# Designing a nanobody against Cas2

The target is the bacterial CRISPR-associated endoribonuclease Cas2. The site considered here is a largely helical surface bordered by loops and strands, where hydrophobic side chains lie among charged ones.

Target sequence: MSMTVVVTRNVSARVRGFLASAMLEVAPGVYTAPRISPAVRERVWAVLSDWFPNEDEASIVMVYQQRDLAGGQAVLTLGSPPIDFVEVDGLVLARRNPSCTER

Starting nanobody sequence: EVQLVESGGGLVQPGRSLTLSCAASGFTVSDLAMTWYRQAPGKQRELVAFIFGGDTKYADSVKGRFTISRDNAKNSIYLQMNSLRPEDTALYYCAALLKSRSDGDELSEYWGQGTQVTVSS

Folding the sequences together gives this model.
């Protein structure tokens, strides 16, 4: 089991209520679960993904430990550009999808 | 302590109906995500129905036939199963997502022992 963090922006009261029932809100819109199994984490993400089309201008990001990936973590997103981690010369860098770049 | 007790399973003929019950103790069902799962012999466990607040979700294989509901006064959830088919034969489990205060707020899924539903002519 490992720690999972969910960060939200502009989500509905239903999404906030669900996350508050399942996780600890440590700051506005920031929810943590100190220990969660992969199966339970996948369940939480499935609920959020199912509800997300009904959200307006919202975003949800889930981060959890995944040793097999660059940077040792997985980052799942709804409503924001995908974030990839790549390893270059032993450094782990974050890469944003340029189609959502803004000034 | 946290306990989930399923009941209402049995042997029924195809096309008939059954209502499963899940009584909860040690927590209140009203503001939690509650789920019915089933597991047939030799198969992986699958989600059948989910309820949170006023939202429900069903597996495609049971849509239109099964209905999940909650009775807050009885601290229970139910699964109404209509038009039962042999492929609905499985052990049915009630589950709840809860934070465990004794384990440093670990989010865990608590399960009942299950109730057997067998659909056979």
């Amino acid at each position: 089991m490992s720690m999972t963090v969910v960060v939200t922006r502009n989500v509905s009261a239903r999404v906030r209520g669900f996350l508050a029932s399942a996780m600890l809100e440590v700051a506005p819109g920031v929810y943590t679960a100190p220990r969660i199994s992969p199966a339970v984490r996948e369940r939480v993400w499935a609920v959020l993904s199912d509800w997300f089309p009904n959200e307006d201008e919202a975003s949800i990001v889930m981060v959890y430990q995944q040793r097999d990936l660059a940077g040792g973590q997985a980052v799942l997103t709804l409503g924001s550009p995908p974030i990839d981690f790549v390893e270059v010369d032993g450094l782990v860098l974050a890469r944003r999808n340029p189609s959502c770049t803004e000034r | 302590e946290v306990q989930l007790v399923e009941s209402g399973g049995g042997l029924v003929q195809p096309g008939r109906s059954l209502t499963l019950s899940c009584a909860a103790s040690g927590f209140t069902v009203s503001d939690l995500a509650m789920t019915w799962y089933r597991q047939a012999p030799g198969k992986q466990r699958e989600l059948v129905a989910f309820i949170f607040g006023g939202d429900t979700k069903y597996a495609d294989s049971v849509k239109g036939r099964f209905t999940i509901s909650r009775d807050n006064a009885k601290n229970s959830i139910y699964l109404q199963m209509n038009s039962l088919r042999p492929e609905d034969t499985a052990l049915y489990y009630c589950a709840a997502l809860l934070k465990s205060r004794s384990d440093g707020d670990e989010l865990s899924e608590y399960w009942g022992q299950g109730t057997q539903v067998t659909v056979s002519s």

Residues are numbered sequentially along each chain, without an antibody numbering scheme. Of the nanobody's three binding loops, CDR2 faces target R14, F18, D50 and W51, while CDR3 lies near target A22, R35 and V40. All the structures and binding effects described here come from computation, and none has been measured.

1. What does F52Y do by adding a hydroxyl to the nanobody's CDR2 phenylalanine, which rests against target R14, G17, F18 and W51? Predicted affinity falls, and the starting design stays. The variant cannot be placed reliably on Cas2, so its contacts are unknown, but the hydroxyl may lack room or a hydrogen-bonding partner beside the target's rings.

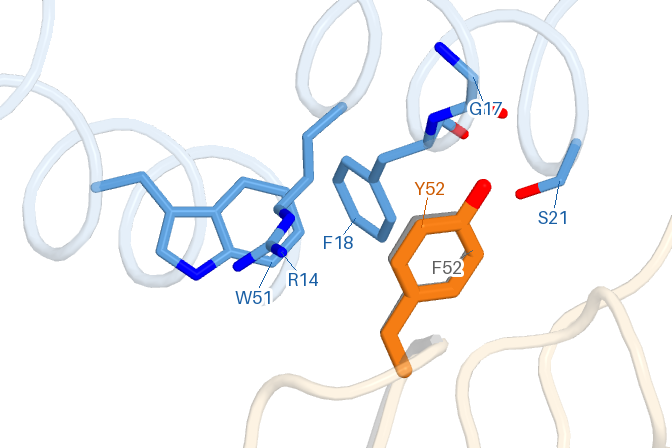
F52Y laid onto the earlier design's pose, with the old side chain gray, the new one orange, and target R14, G17, F18, S21 and W51 blue. Here and below, any dashes link polar atoms that lie close in one sampled model; some don't hold up in repeat predictions, and the text doesn't count them.

2. The nanobody's T35, in CDR1, only grazes target R43, so how does T35P fare? This variant is predicted to bind more weakly and has no dependable binding geometry. Proline removes a backbone hydrogen-bond donor and restricts the chain, so the cost may lie in the nanobody's own structure.

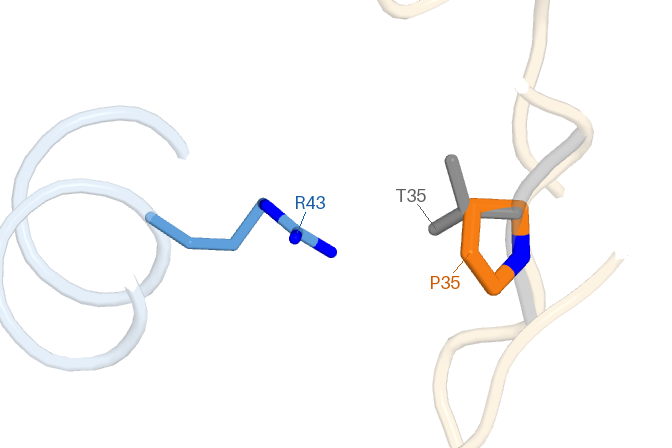
T35P superimposed on the earlier design's pose, beside target R43.

3. What happens when G104Y puts a ring on a CDR3 glycine that just brushes target P34? Predicted binding is about the same, and the mutation is not kept. The tyrosine lies against target R35, but that contact apparently brings no net benefit.

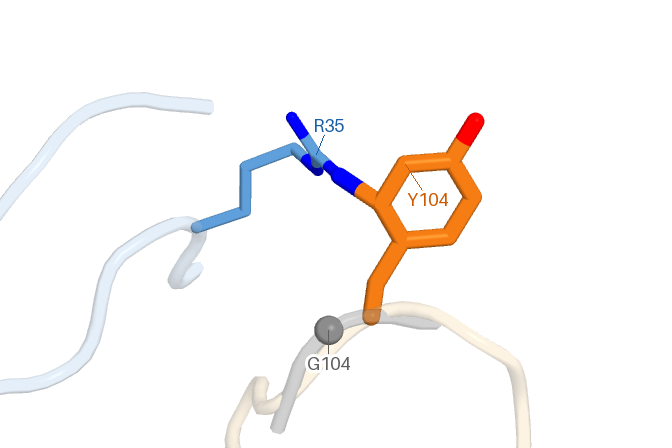
G104Y next to target R35.

4. In CDR3, E109 forms a salt bridge with target R43; can the shorter acid of E109D take its place? Predicted binding is weaker, so glutamate stays. No trustworthy complex emerges, though a plausible explanation is reach: aspartate carries the same charge on a side chain one carbon shorter.

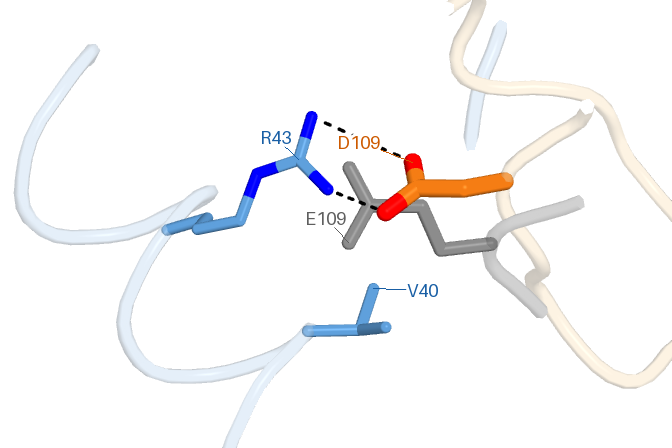
E109D with target V40 and R43.

5. How does F52S, a small polar replacement, suit the spot where the nanobody's ring meets target R14, G17, F18 and W51? It lowers predicted affinity and is dropped. The variant's placement is uncertain, but serine probably leaves bare much of the nonpolar surface that phenylalanine covers.

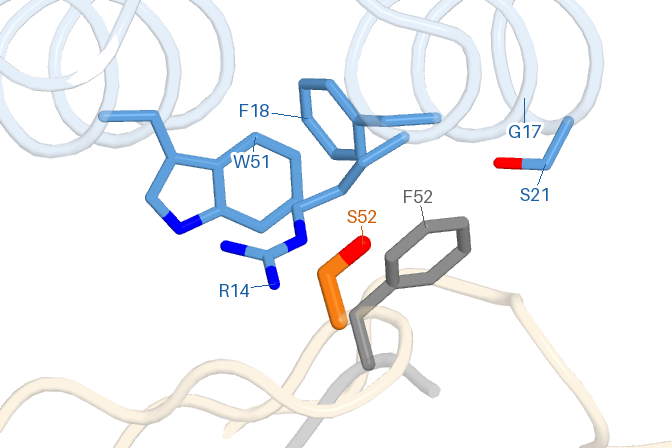
F52S among target R14, G17, F18, S21 and W51.

6. The CDR2 residue D55 lies against target R14 and W51 and forms a salt bridge with the arginine, so what follows from D55S? The variant is predicted to bind more weakly, with no well-defined position on Cas2. Serine is polar but neutral, which suggests that polarity alone cannot replace the charge pair.

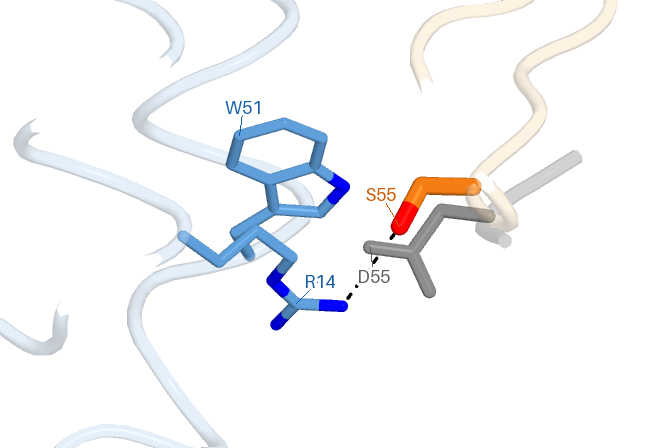
D55S beside target R14 and W51.

7. Does G104W, with the largest side chain of all, make a difference where the CDR3 glycine skims target P34? Predicted affinity hardly moves, and glycine stays. The tryptophan finds no lasting contact with Cas2. Taken with the tyrosine variant, this suggests that the position accepts bulk without profiting from it.

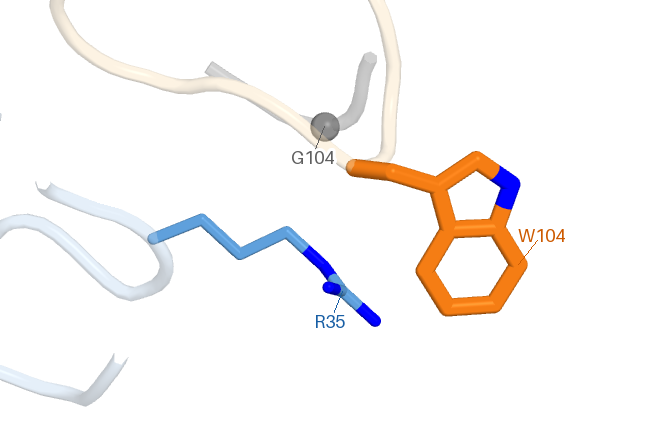
G104W shown with target R35.

8. Could D55F trade the nanobody's salt bridge to target R14 for more hydrophobic contact with target W51, which the aspartate also touches? Predicted affinity falls, and the starting design remains the best design so far. The modelled complex is too uncertain to read. Since a small polar residue and a large aromatic one both lose here, the missing negative charge is a likely common cause.

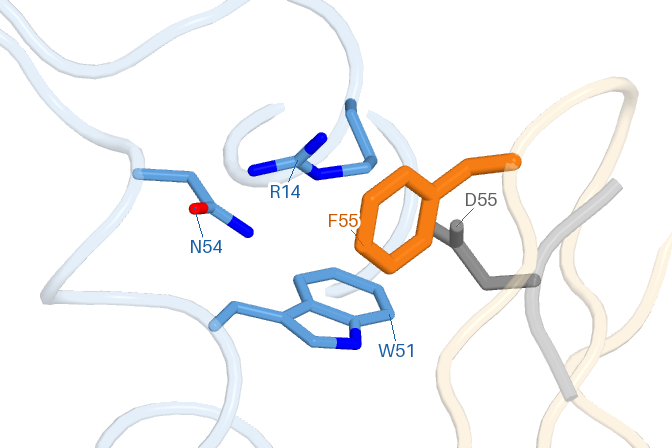
D55F near target R14, W51 and N54.

9. What does D105G do by removing a CDR3 aspartate that makes only glancing contact with target P34? Predicted affinity rises, and this variant becomes the best design so far. The glycine merely brushes target P34 and R35, so direct contacts do not explain the gain. Its backbone freedom may let the loop settle more comfortably.

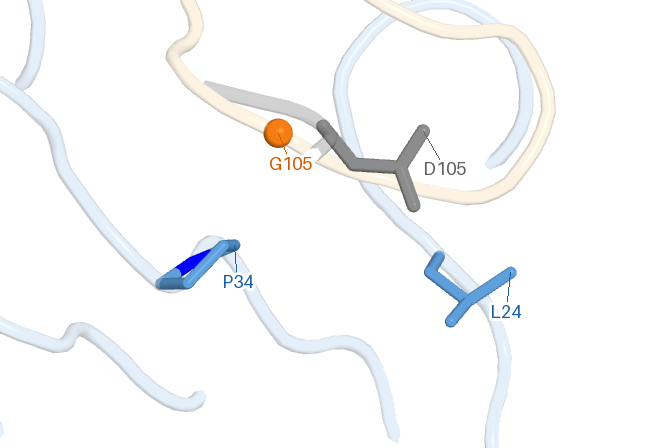
D105G with target L24 and P34.

10. With D105G in place, nanobody T35 hydrogen-bonds to target R43, while L107 in CDR3 nestles against target A22, I36 and V40 and shares a backbone hydrogen bond with target R35; what comes of T35K and L107N together? Predicted binding is much weaker, and no reliable arrangement is found. Lysine could repel target R43, and asparagine could be too polar for the hydrophobic patch, but the two effects cannot be separated.

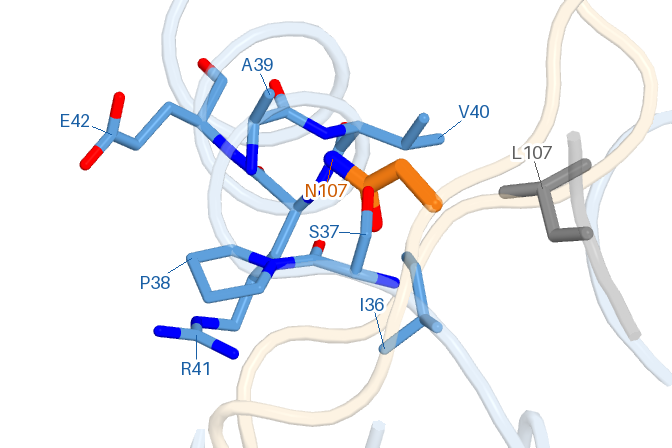
L107N laid onto the earlier design's pose, with the target stretch from I36 to E42.

11. Can the branched side chain of F52T stand in for the CDR2 ring, which now contacts target G17, F18 and W51? Predicted affinity falls sharply, and phenylalanine is retained. The variant has no clear docking position. Threonine, like serine, is probably too small and polar to cover these residues.

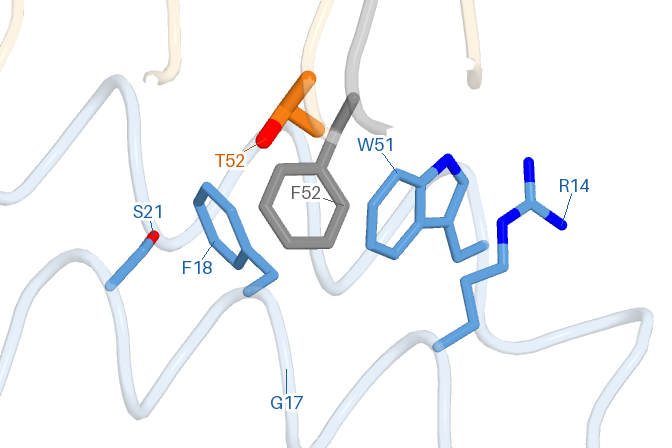
F52T facing target R14, G17, F18, S21 and W51.

12. The nanobody's G104 now lightly touches target L24, so what happens when G104P stiffens this part of CDR3? The variant is predicted to bind more tightly, and G104P is carried forward with D105G. Proline itself still only grazes L24, but its neighbours gain contacts with target R35: a salt bridge from nanobody D103 and a backbone-to-backbone hydrogen bond from G105. Proline likely helps by shaping the loop, whereas the aromatic residues tried here, before D105G, mainly add bulk.

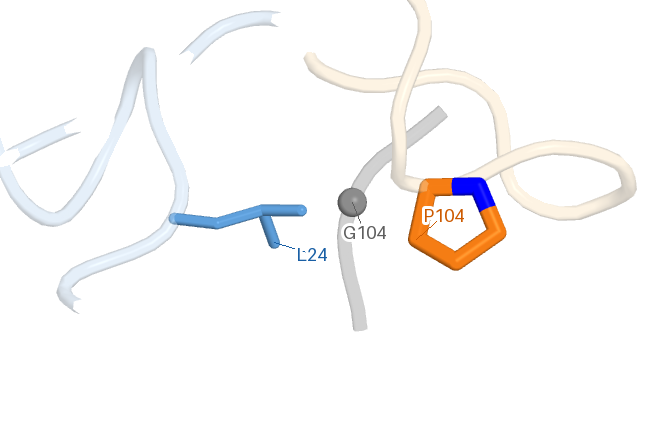
G104P beside target L24.

13. Does F52W, which keeps an aromatic side chain in CDR2, suit the contact with target G17, F18 and W51? Predicted binding is far weaker than for the best design so far. Tryptophan touches all three residues and target R14 too, so the contacts alone do not account for the loss. Its larger, partly polar ring may fit poorly on a surface that matches phenylalanine's shape.

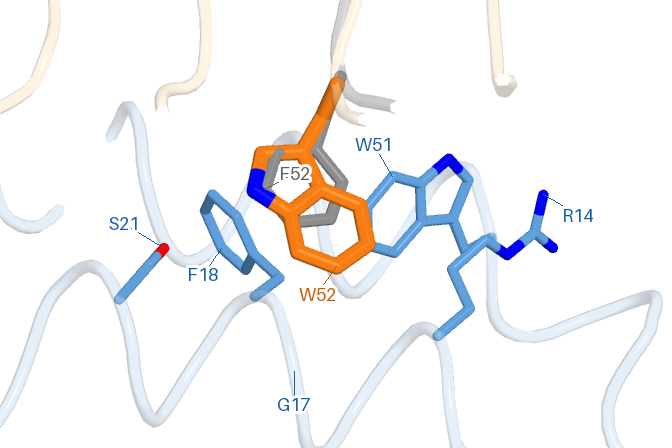
F52W against target R14, G17, F18, S21 and W51.

14. What is the joint effect of F50L, at a CDR2 ring lying on target V47 and W51, and E109Y, at the CDR3 acid paired with target R43? The variant is predicted to bind much more weakly, and both mutations are discarded. Its orientation on Cas2 is unresolved. Reduced aromatic contact, the loss of the charge pair, or both could be responsible.

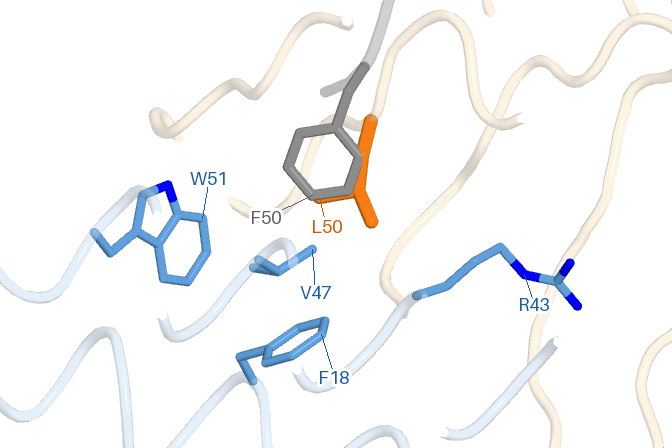
F50L with target F18, R43, V47 and W51.

15. Nanobody G105 holds target R35 through a backbone hydrogen bond, so what does the side chain of G105L contribute? Predicted affinity falls, and glycine stays. Leucine keeps the hydrogen bond and adds contact with target P34 and R35, so the cost is not evident at the interface. It may come from strain in a loop shape that glycine adopts more easily.

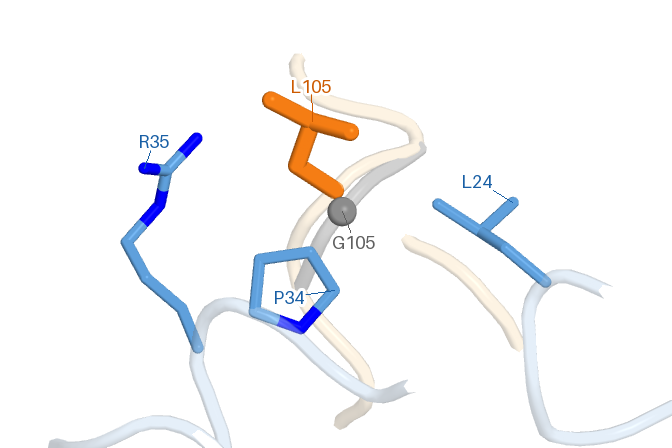
G105L near target L24, P34 and R35.

16. How do two added acids fare, G53D at a CDR2 position with no stable target contact, and G105D at the CDR3 glycine bonded to the backbone of target R35? Predicted affinity falls steeply. Nanobody D53 still makes no lasting contact, while D105 keeps the backbone bond, touches target P34 and forms a salt bridge with R35. These contacts look favorable, so the loss may reflect a need for glycine in either loop. The other results at position 105 fit that reading, but this pair isolates neither mutation.

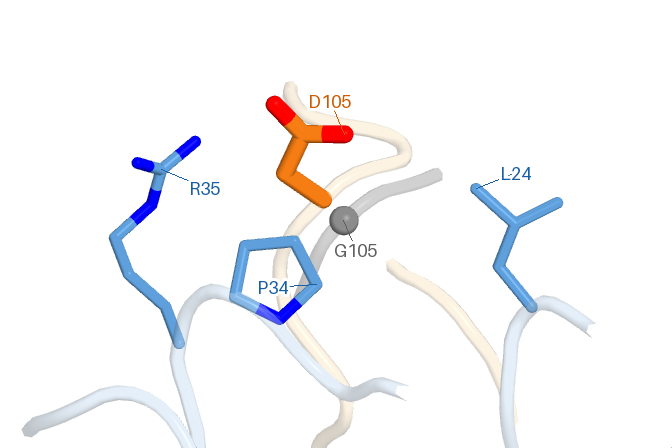
G105D alongside target L24, P34 and R35.

17. What about G54E, at a CDR2 glycine without a persistent target contact, combined with S108V, at a CDR3 serine that skims target M1 and V40? Predicted binding is stronger, and both mutations join the best design so far. Neither new side chain touches Cas2 consistently, leaving the gain unexplained by contacts. Loop shape or overall charge may be involved, and neither mutation can be credited alone.

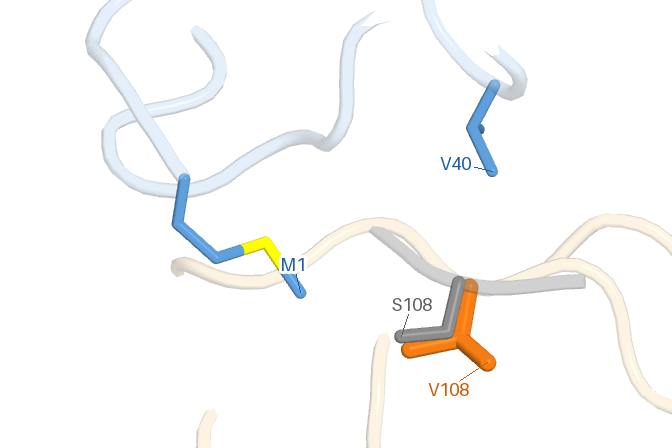
S108V with target M1 and V40.

18. Near the start of CDR3, L97 leans on target F18; how does L97E change things? The variant is predicted to bind far more weakly and is set aside. No convincing complex is modelled, but placing a charge against a nonpolar ring probably sacrifices hydrophobic contact and strips water from the acid at a high cost.

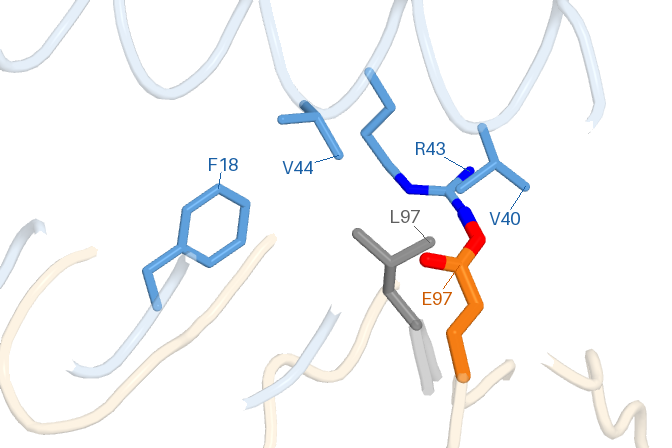
L97E among target F18, V40, R43 and V44.

19. The CDR3 lysine K99 hydrogen-bonds to the backbone of target A20 and M23 and lies along A22 and M23, so does K99R matter? Predicted affinity is essentially unchanged, and lysine is kept. Arginine bonds to the same backbone positions while resting on target A22 and L24, suggesting that either long, positively charged donor can serve.

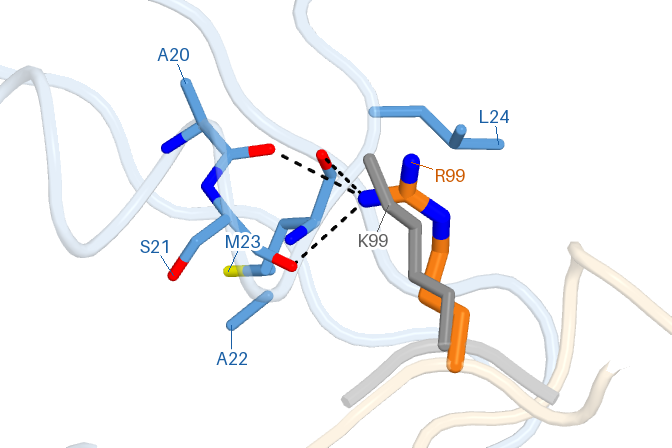
K99R beside target A20, S21, A22, M23 and L24.

The best design overall is variant 17, which carries G54E, G104P, D105G and S108V. It is predicted to bind much more tightly than the starting nanobody, although confidence in its modelled interface is only moderate.

Final nanobody sequence: EVQLVESGGGLVQPGRSLTLSCAASGFTVSDLAMTWYRQAPGKQRELVAFIFGEDTKYADSVKGRFTISRDNAKNSIYLQMNSLRPEDTALYYCAALLKSRSDPGELVEYWGQGTQVTVSS

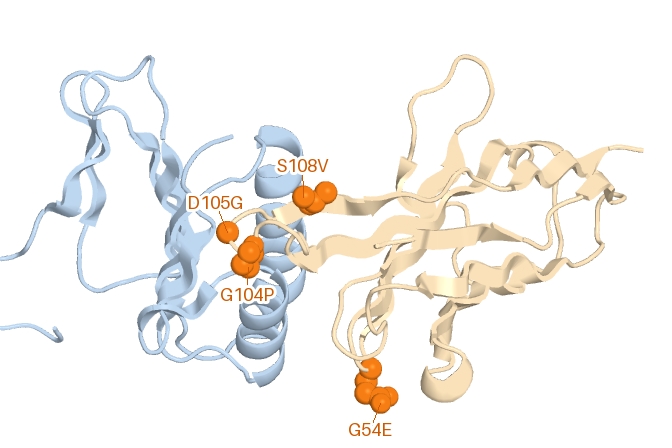
The final complex, with Cas2 pale blue, the nanobody pale orange, and the side chains that differ from the start as orange spheres.

For this face of Cas2, the predictions favor a well-fitted hydrophobic core. Nanobody F52 covers target G17, F18 and W51, and every replacement tried, larger or smaller, lowers predicted affinity. Nanobody L97 and A33 also meet target F18, and an acid at position 97 is strongly disfavored. Nanobody F50 lies on target V47 and W51, and L107 on target A22, I36 and V40. Both seem worth keeping, though each is changed only alongside another mutation.

Around that core, the predictions favor an acid at nanobody position 55 for target R14, and lysine or arginine at 99 for the target backbone at A20 and M23. Glutamate is preferred to aspartate at 109, although its salt bridge to target R43 is not among the final design's contacts. Nanobody Y37 bonds to target R43, K57 pairs with target D50, and E106 rests on target M1 and R35, but none of these is varied.

Beside target R35, the predictions favor proline at nanobody position 104 and glycine at 105, with D103 supplying the salt bridge. They give no reward for aromatic bulk at 104, and they argue against leucine or aspartate at 105 and proline at nanobody position 35. In this stretch of CDR3, a suitable backbone shape appears to be worth more than extra side-chain contacts.